# Substitutions in a minibinder against a sigma-70 region 4 protein

Target, an RNA polymerase sigma factor 70 region 4 type 2 domain-containing protein from Alphaproteobacteria: MTASSAADGPIGNEGGCGDPADPPCDFDDAELEAILREFIGTLIGLLQPHCAEVVWRAEILDQTPPEIAQEMKLSERTVTERLRAGRSALLHLVMMTLQPPSEA

Starting design, a 94-residue minibinder: PSIREVALEQFDEIVERLKKKGKKIHYDSAKDVIERAIDLLEKFIKSLIKALNDDDDDDDDDADDDKEDFREFLVEKLMDFFEQVILRYLARNQ

This is the structural model for those sequences.
């Protein structure tokens, strides 16, 4: 064990200076995901209240159905049914904005 | 039209609106950011579809006569999403 003789001195961290704030690479996916989450949360707020809370917990808070059931004091079957109804309604809302009605 | 085509049409409208407010927009860079946002939105949509297909009925035809006002409200929220992406990008690159 002779490899520990050198002090773990700080080794040069010469600069990554020169990263201007202009490059597009400063804008990472985490910020995009945060903005997307705000949009999705707005749509979730349009759902029926008991569906909205379950969907919010599942999609935004990443809770599992058993965790949601325990916290809301619901059966897992009720949670799963509300998730299905809420996800279907949420998908419908999104698709309405993306799929203009065609009437020929 | 595809999700991408609809979103890119909305992008052009947002760029025009921001130009009228006097914002300077580097079109190619803003378009790249919007395309990344579209990819994330599509991924979320696909995750919803997958969750519904695993244990769900086939698509229910929504024969609702959804009101034009409600659809316009939803479209406005989608445009707000894209606008926030662009505004946040501009704030970081100004």
């Amino acid at each position: 064990m002779t490899a520990s003789s050198a002090a773990d001195g700080p080794i040069g961290n010469e600069g990554g200076c020169g990263d201007p704030a202009d490059p597009p690479c400063d804008f990472d996916d985490a910020e995009l995901e945060a903005i997307l989450r705000e949009f999705i949360g707005t749509l979730i707020g349009l759902l029926q209240p008991h569906c909205a809370e379950v969907v919010w917990r599942a999609e935004i808070l990443d809770q599992t159905p058993p965790e949601i059931a325990q916290e809301m004091k619901l059966s897992e079957r009720t949670v799963t049914e509300r998730l299905r109804a809420g996800r279907s309604a949420l998908l419908h809302l999104v698709m309405m904005t993306l799929q203009p009605p065609s009437e020929a | 039209p595809s999700i991408r085509e609809v979103a890119l049409e909305q992008f052009d409208e947002i760029v025009e609106r921001l130009k009228k407010k006097g914002k300077k927009i580097h079109y190619d860079s803003a378009k790249d950011v919007i395309e990344r946002a579209i990819d994330l939105l599509e991924k979320f949509i696909k995750s919803l579809i997958k969750a519904l297909n695993d244990d769900d009925d086939d698509d229910d035809d929504d024969a609702d006569d959804d009101k034009e006002d409600f659809r316009e409200f939803l479209v406005e929220k989608l445009m707000d999403f894209f606008e926030q992406v662009i505004l946040r990008y501009l704030a970081r690159n100004q």

The site was a largely hydrophobic surface running from target Phe27 to Leu46 and from Leu90 to Leu98, bordered by charged residues such as Glu31, Glu33, Glu38, Glu59 and Arg87. Binder helices 2 and 3 covered most of it, while helix 1 rested near the target's C-terminus. All structures were modeled, so every binding effect described here is a prediction rather than a measurement.

## Trial 1: L52I/D55N/D56L

Under L52I/D55N/D56L, predicted affinity held steady. Binder Ile52 kept leucine's packing against target Arg87, Ser88 and Leu91 but lost Arg84, which the binder's new Leu56 picked up. Binder Asn55 only grazed that arginine, as aspartate had. The substitutions were not kept.

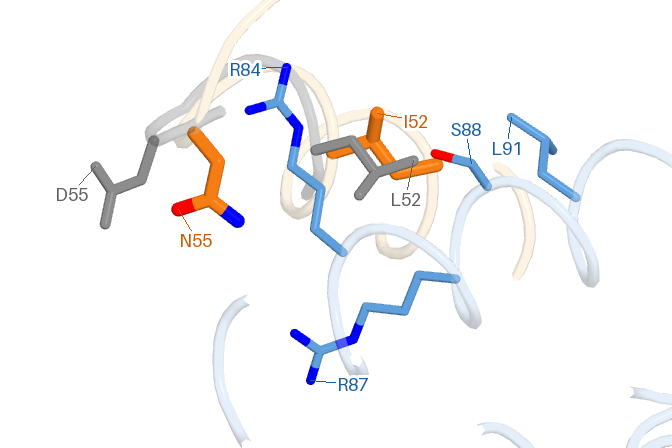
L52I and D55N near target Arg84, Arg87, Ser88 and Leu91, with old side chains gray, new ones orange and target residues blue. Throughout, dashed lines are the polar contacts of just the one model drawn; a bond that most other predictions lack is treated as absent in the text.

## Trial 2: I3P/F44R/D62A

Given I3P/F44R/D62A, the model expected improved binding. In binder helix 2, Phe44 had packed against target Ile40, Glu59 and Leu90. Arginine kept the Ile40 contact, formed salt bridges with Glu33 and Glu59, and hydrogen-bonded to the Glu59 backbone. A long cationic side chain plausibly suited this acidic border, despite target Arg37 nearby.

Binder Pro3 touched target Leu98 as isoleucine had, and Ala62 gave up a hydrogen bond to target His92. No substitution was tested alone, and all three entered the running best.

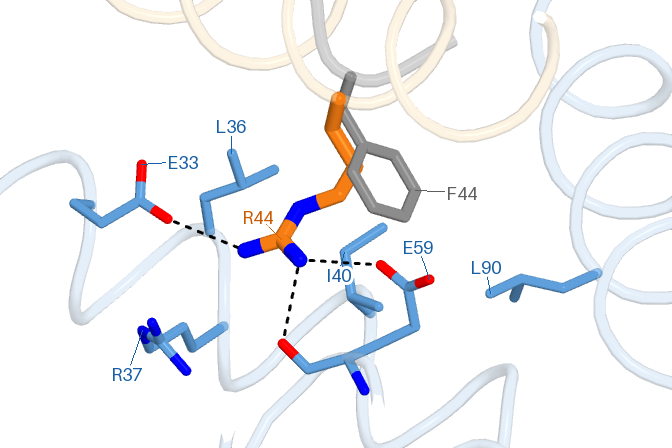
F44R among target Glu33, Leu36, Arg37, Ile40, Glu59 and Leu90.

## Trial 3: Q10H/Q84K

In the Q10H/Q84K variant, predicted binding was stronger than in the running best. Gln10 in binder helix 1 had made no steady target contact, whereas histidine hydrogen-bonded to the backbone of target Thr97. In helix 3, Gln84 had only brushed target Ile35. Lysine packed against it and paired its charge with target Glu38. Either could have supplied the gain, and both were carried forward.

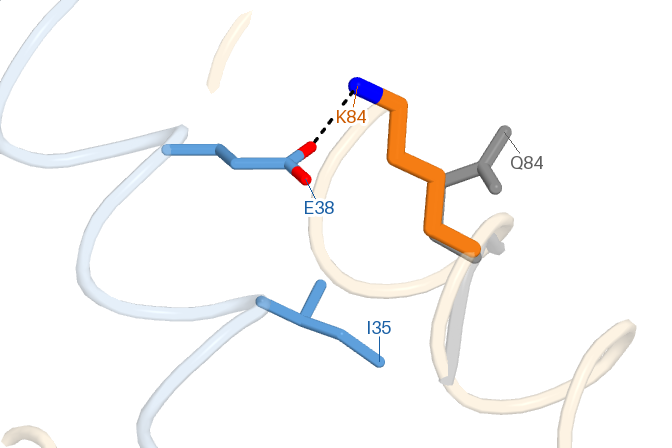
Q84K beside target Ile35 and Glu38.

## Trial 4: R36L/A63P/L78I

Under R36L/A63P/L78I, computed affinity stayed about level. Binder Leu36 gave up arginine's salt bridge with target Asp29 and its hydrogen bond to the Phe27 backbone, which suggested that these links were dispensable. Binder Ile78 met target Phe39 and Thr97 as leucine had, and Pro63, in the binder loop, just reached target His92. The running best was unchanged.

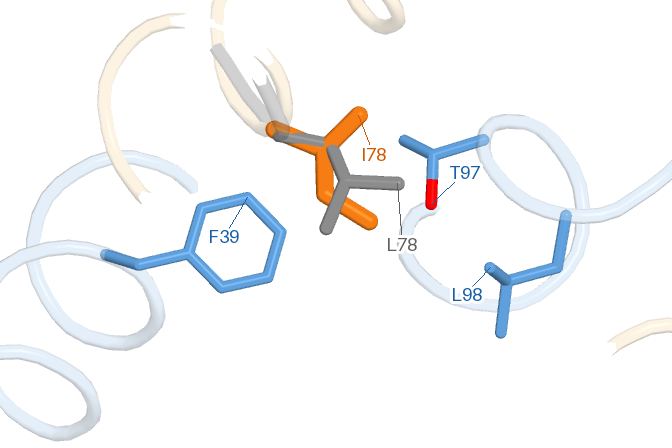
L78I with target Phe39, Thr97 and Leu98.

## Trial 5: L52M/A63I/F81Q

Given L52M/A63I/F81Q, the model expected essentially unaltered binding. Binder Phe81 had packed against target Ile35, Leu36 and Phe39. Glutamine lost Leu36 but hydrogen-bonded to Glu38 and the Ile35 backbone, perhaps offsetting its smaller nonpolar surface. Binder Met52 kept leucine's contacts apart from target Arg84, and binder Ile63 found no steady partner. None was retained.

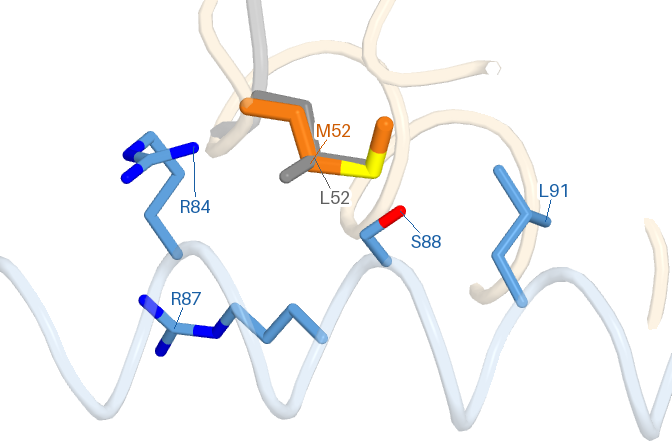
L52M with target Arg84, Arg87, Ser88 and Leu91.

## Trial 6: L48K/F81Y

In the L48K/F81Y variant, predicted binding was far weaker than in the running best. Leu48 in binder helix 2 had packed against target Arg87, Leu90 and Leu91. Lysine gained a salt bridge with Glu59, but it lost both leucines and placed a positive charge beside Arg87. Binder Tyr81 kept phenylalanine's partners, so the lysine was the likelier cause, although a cost from the added hydroxyl could not be excluded. The pair was discarded.

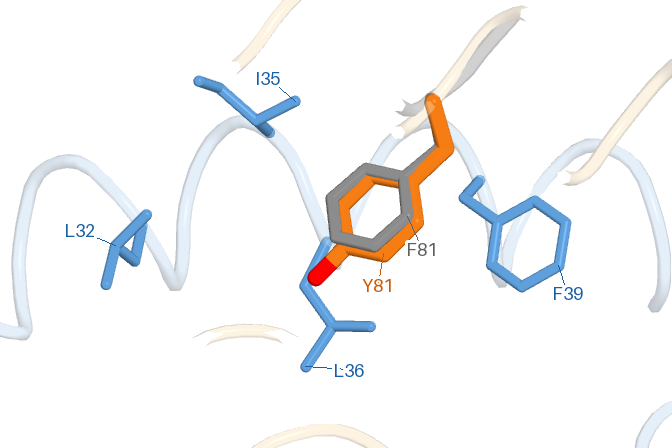
F81Y against target Leu32, Ile35, Leu36 and Phe39.

## Trial 7: L40F/L41Y/R71I

Under L40F/L41Y/R71I, predicted affinity fell sharply. Binder Phe40 kept leucine's contacts with target Asp29 and Leu32. Binder Tyr41 reached beyond target Leu36 to Phe39, Ile40, Val94 and Leu98, and hydrogen-bonded to Thr97. Binder Ile71, however, lost arginine's packing against target Pro101 and its hydrogen bond to the Gln99 backbone, and binder His10 lost its bond to Thr97. Crowding by the rings or a looser hold on the target's tail may have outweighed the added contacts. The variant was dropped.

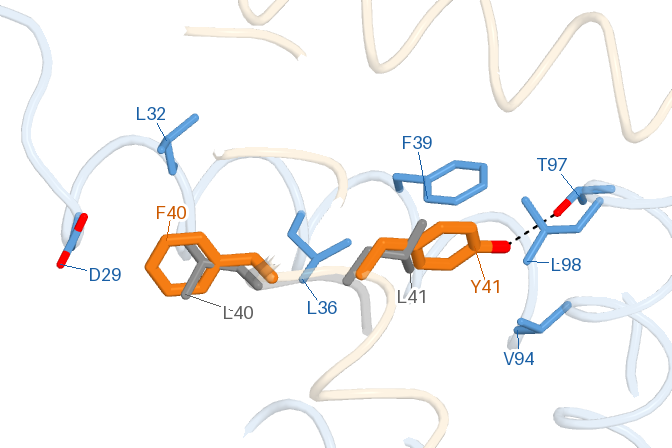
L40F and L41Y among target Asp29, Leu32, Leu36, Phe39, Val94, Thr97 and Leu98.

## Trial 8: L52I/K77R

Given L52I/K77R, the model expected binding to remain much the same. Binder Ile52 again lost target Arg84 while keeping its other partners. In helix 3, Arg77 lay against target Phe39 and Thr42 just as lysine had, consistent with an exchange between long, cationic side chains. Neither was adopted.

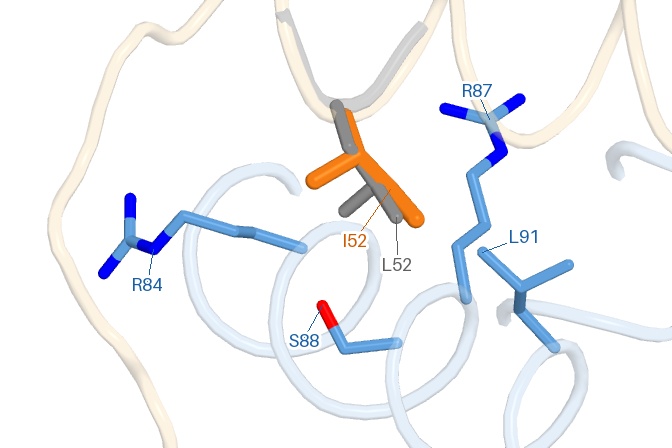
L52I beside target Arg84, Arg87, Ser88 and Leu91.

## Trial 9: R36Q/R71M

In the R36Q/R71M variant, modeled binding was weaker than in the running best. Binder Gln36 lost arginine's polar links to target Phe27 and Asp29. Binder Met71 kept target Met96 but released Gln99 and Pro101, and the bond from binder His10 to target Thr97 disappeared again. Because removing Arg36 had been tolerated in trial 4, position 71 was the more probable source of the decline. The pair was set aside.

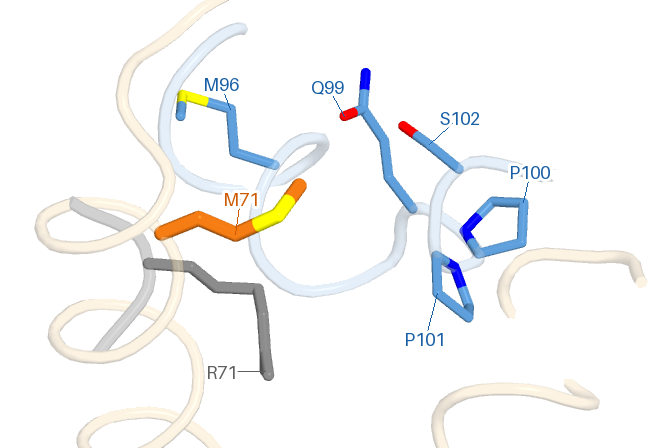
R71M near target Met96, Gln99, Pro100, Pro101 and Ser102.

## Trial 10: K77R/V85R/Y89F

Under K77R/V85R/Y89F, predicted affinity dropped steeply. The complex could not be modeled with confidence, so the new contacts were unknown. In the running best, binder Val85 sat against target Leu32 and Ile35, and binder Tyr89 against target Phe27. K77R had been tolerated in trial 8. A large, charged arginine on the nonpolar patch facing position 85 was therefore a plausible cause, though Y89F may have contributed. The running best stood.

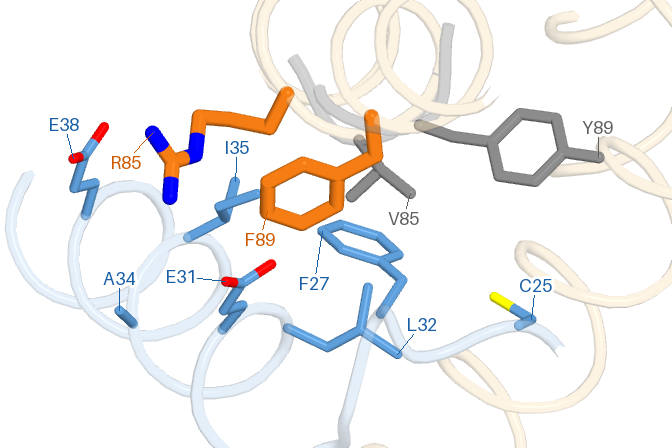
V85R and Y89F, with the variant laid onto the earlier design's pose, near target Phe27, Glu31, Leu32, Ile35 and Glu38.

## Trial 11: A37F/V85I

Given A37F/V85I, the model expected improved binding. Ala37 in binder helix 2 had scarcely reached target Leu32, whereas phenylalanine packed against Ile35 and Leu36. In helix 3, Ile85 kept valine's contacts with target Leu32 and Ile35 and added Phe27. Together, the larger nonpolar side chains appeared to fill spare room over this hydrophobic patch. Both joined the running best.

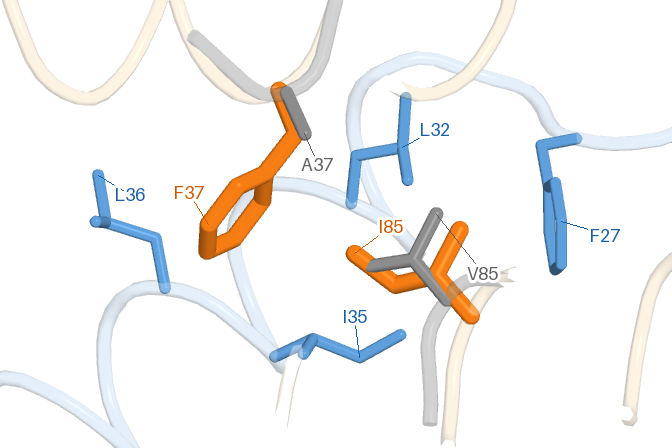
A37F and V85I, with the old binder laid onto the new pose, against target Phe27, Leu32, Ile35 and Leu36.

## Trial 12: D32V/K84M

In the D32V/K84M variant, predicted binding was about as strong as in the running best. Binder position 32 made no steady target contact with either side chain. Binder Met84 traded lysine's salt bridge with target Glu38 for packing against Ile35, suggesting that a long side chain could serve here with or without a charge. Neither substitution was kept.

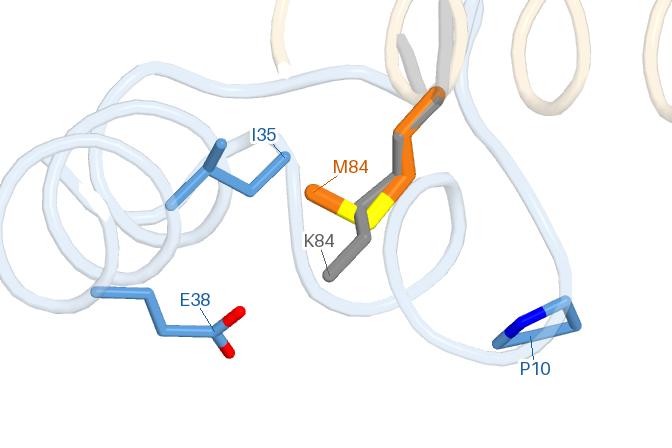
K84M with target Pro10, Ile35 and Glu38.

## Trial 13: A7L/L40W

Under A7L/L40W, computed affinity went down substantially. Binder Leu7 packed against target Leu98, which alanine had only skimmed. Binder Trp40 kept target Glu33 but exchanged Leu32 for Asp29, giving up a hydrophobic partner. Binder Pro3 also lost target Met95, and binder His10 and Val75 lost target Thr97. Added bulk at either position may have unsettled the fit, and the variant was discarded.

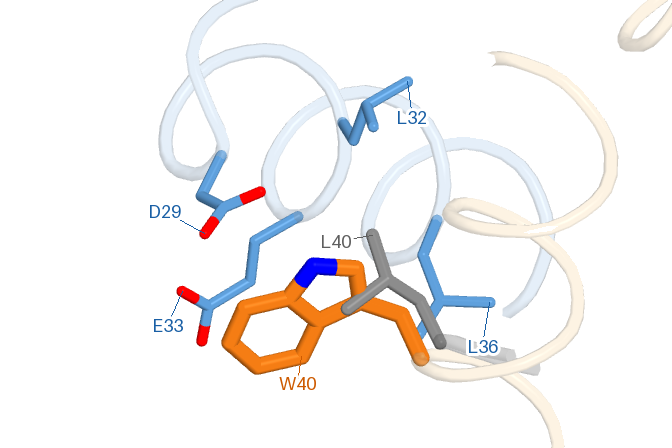
L40W among target Asp29, Leu32, Glu33 and Leu36.

## Trial 14: V33I/F70L

Given V33I/F70L, the model expected little change in binding. Ile33 in binder helix 2 met target Phe27 as valine had. Leu70 in helix 3 kept target Met96 but lost phenylalanine's contact with Leu93. Both positions seemed to accept modest changes in nonpolar size, and the running best remained in place.

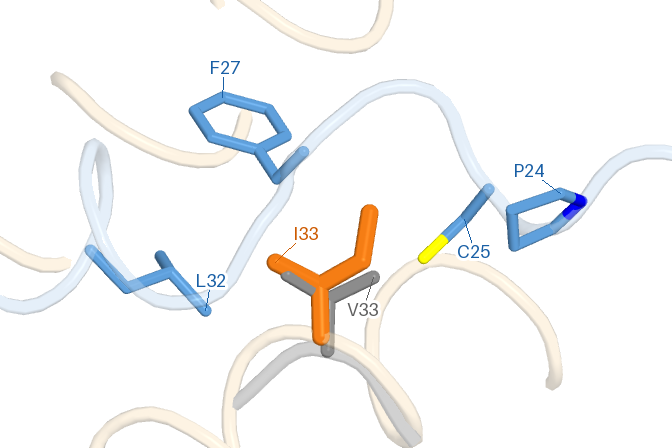
V33I near target Pro24, Cys25, Phe27 and Leu32.

## Trial 15: P1W/L40Y/L74F

In the P1W/L40Y/L74F variant, predicted binding was much weaker than in the running best. Binder Trp1 rested on target Pro100 as proline had. Binder Tyr40 kept target Leu32, lost Glu33 and hydrogen-bonded to Asp29. Binder Phe74 kept target Leu93 but left Met96 for Leu43 and Leu46. Elsewhere, binder Glu68 and Arg71 released target Ser102 and Pro101, respectively. Every aromatic tried at position 40 had accompanied a large predicted loss, which hinted at a poor fit but did not isolate it. None was carried forward.

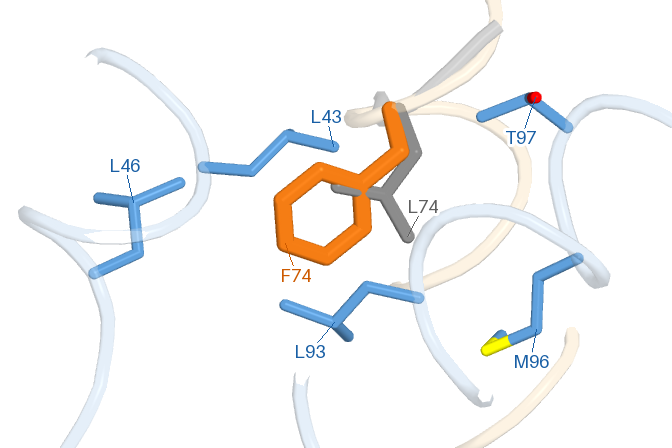
L74F among target Leu43, Leu46, Leu93, Met96 and Thr97.

## Trial 16: P3W/R71Y

Under P3W/R71Y, predicted affinity fell markedly. Binder Trp3 kept proline's contacts with target Met95 and Leu98. Binder Tyr71 preserved the Met96 packing and the Gln99 backbone hydrogen bond but lost target Pro101, as isoleucine and methionine had. Binder Glu68 also lost its bond to target Ser102. A weaker hold on the tail may have contributed, but the contacts did not fully explain so large a decline. The pair was not kept.

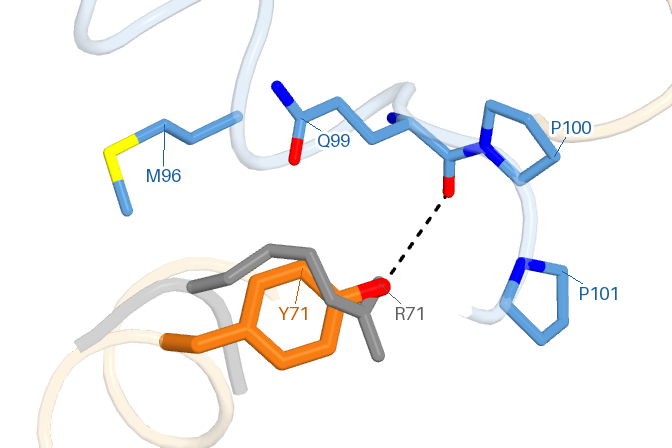
R71Y with target Met96, Gln99, Pro100 and Pro101.

## Final design

The best design was the product of trial 11 and carried I3P/Q10H/A37F/F44R/D62A/Q84K/V85I. It was predicted to bind far better than the starting design, with a confidently modeled interface.

Final sequence: PSPREVALEHFDEIVERLKKKGKKIHYDSAKDVIERFIDLLEKRIKSLIKALNDDDDDDDDAADDDKEDFREFLVEKLMDFFEKIILRYLARNQ

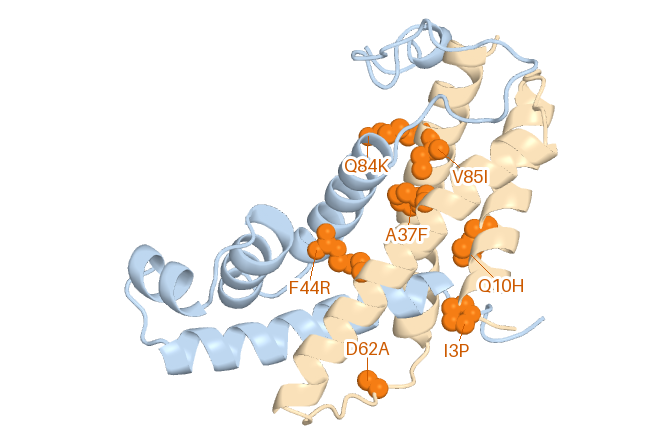
The whole final complex, with the target pale blue, the binder pale orange and side chains that differ from the start as orange spheres.

## What the target wants from a binder

The predictions favored a well-fitted nonpolar core. Binder Phe37, Leu40, Leu41, Phe81 and Ile85 covered the target patch formed by Phe27, Leu32, Ile35, Leu36 and Phe39. Binder Ile45, Leu48, Leu74 and Leu78 covered the target helix from Leu90 to Thr97. Binder positions 33, 52, 70 and 78 tolerated similar nonpolar residues, and position 81 accepted glutamine.

At the border, the predictions favored designs with binder Arg44 between target Glu33 and Glu59, and a long side chain at 84 beside target Ile35 and Glu38. They also favored holding the target's C-terminal end through binder His10 and Arg71.

They argued against positive charge at binder positions 48 and 85, aromatic rings at 40, and replacement of Arg71. Because substitutions were always tested in combination, these preferences remained inferences, and new contacts alone did not ensure better predicted binding.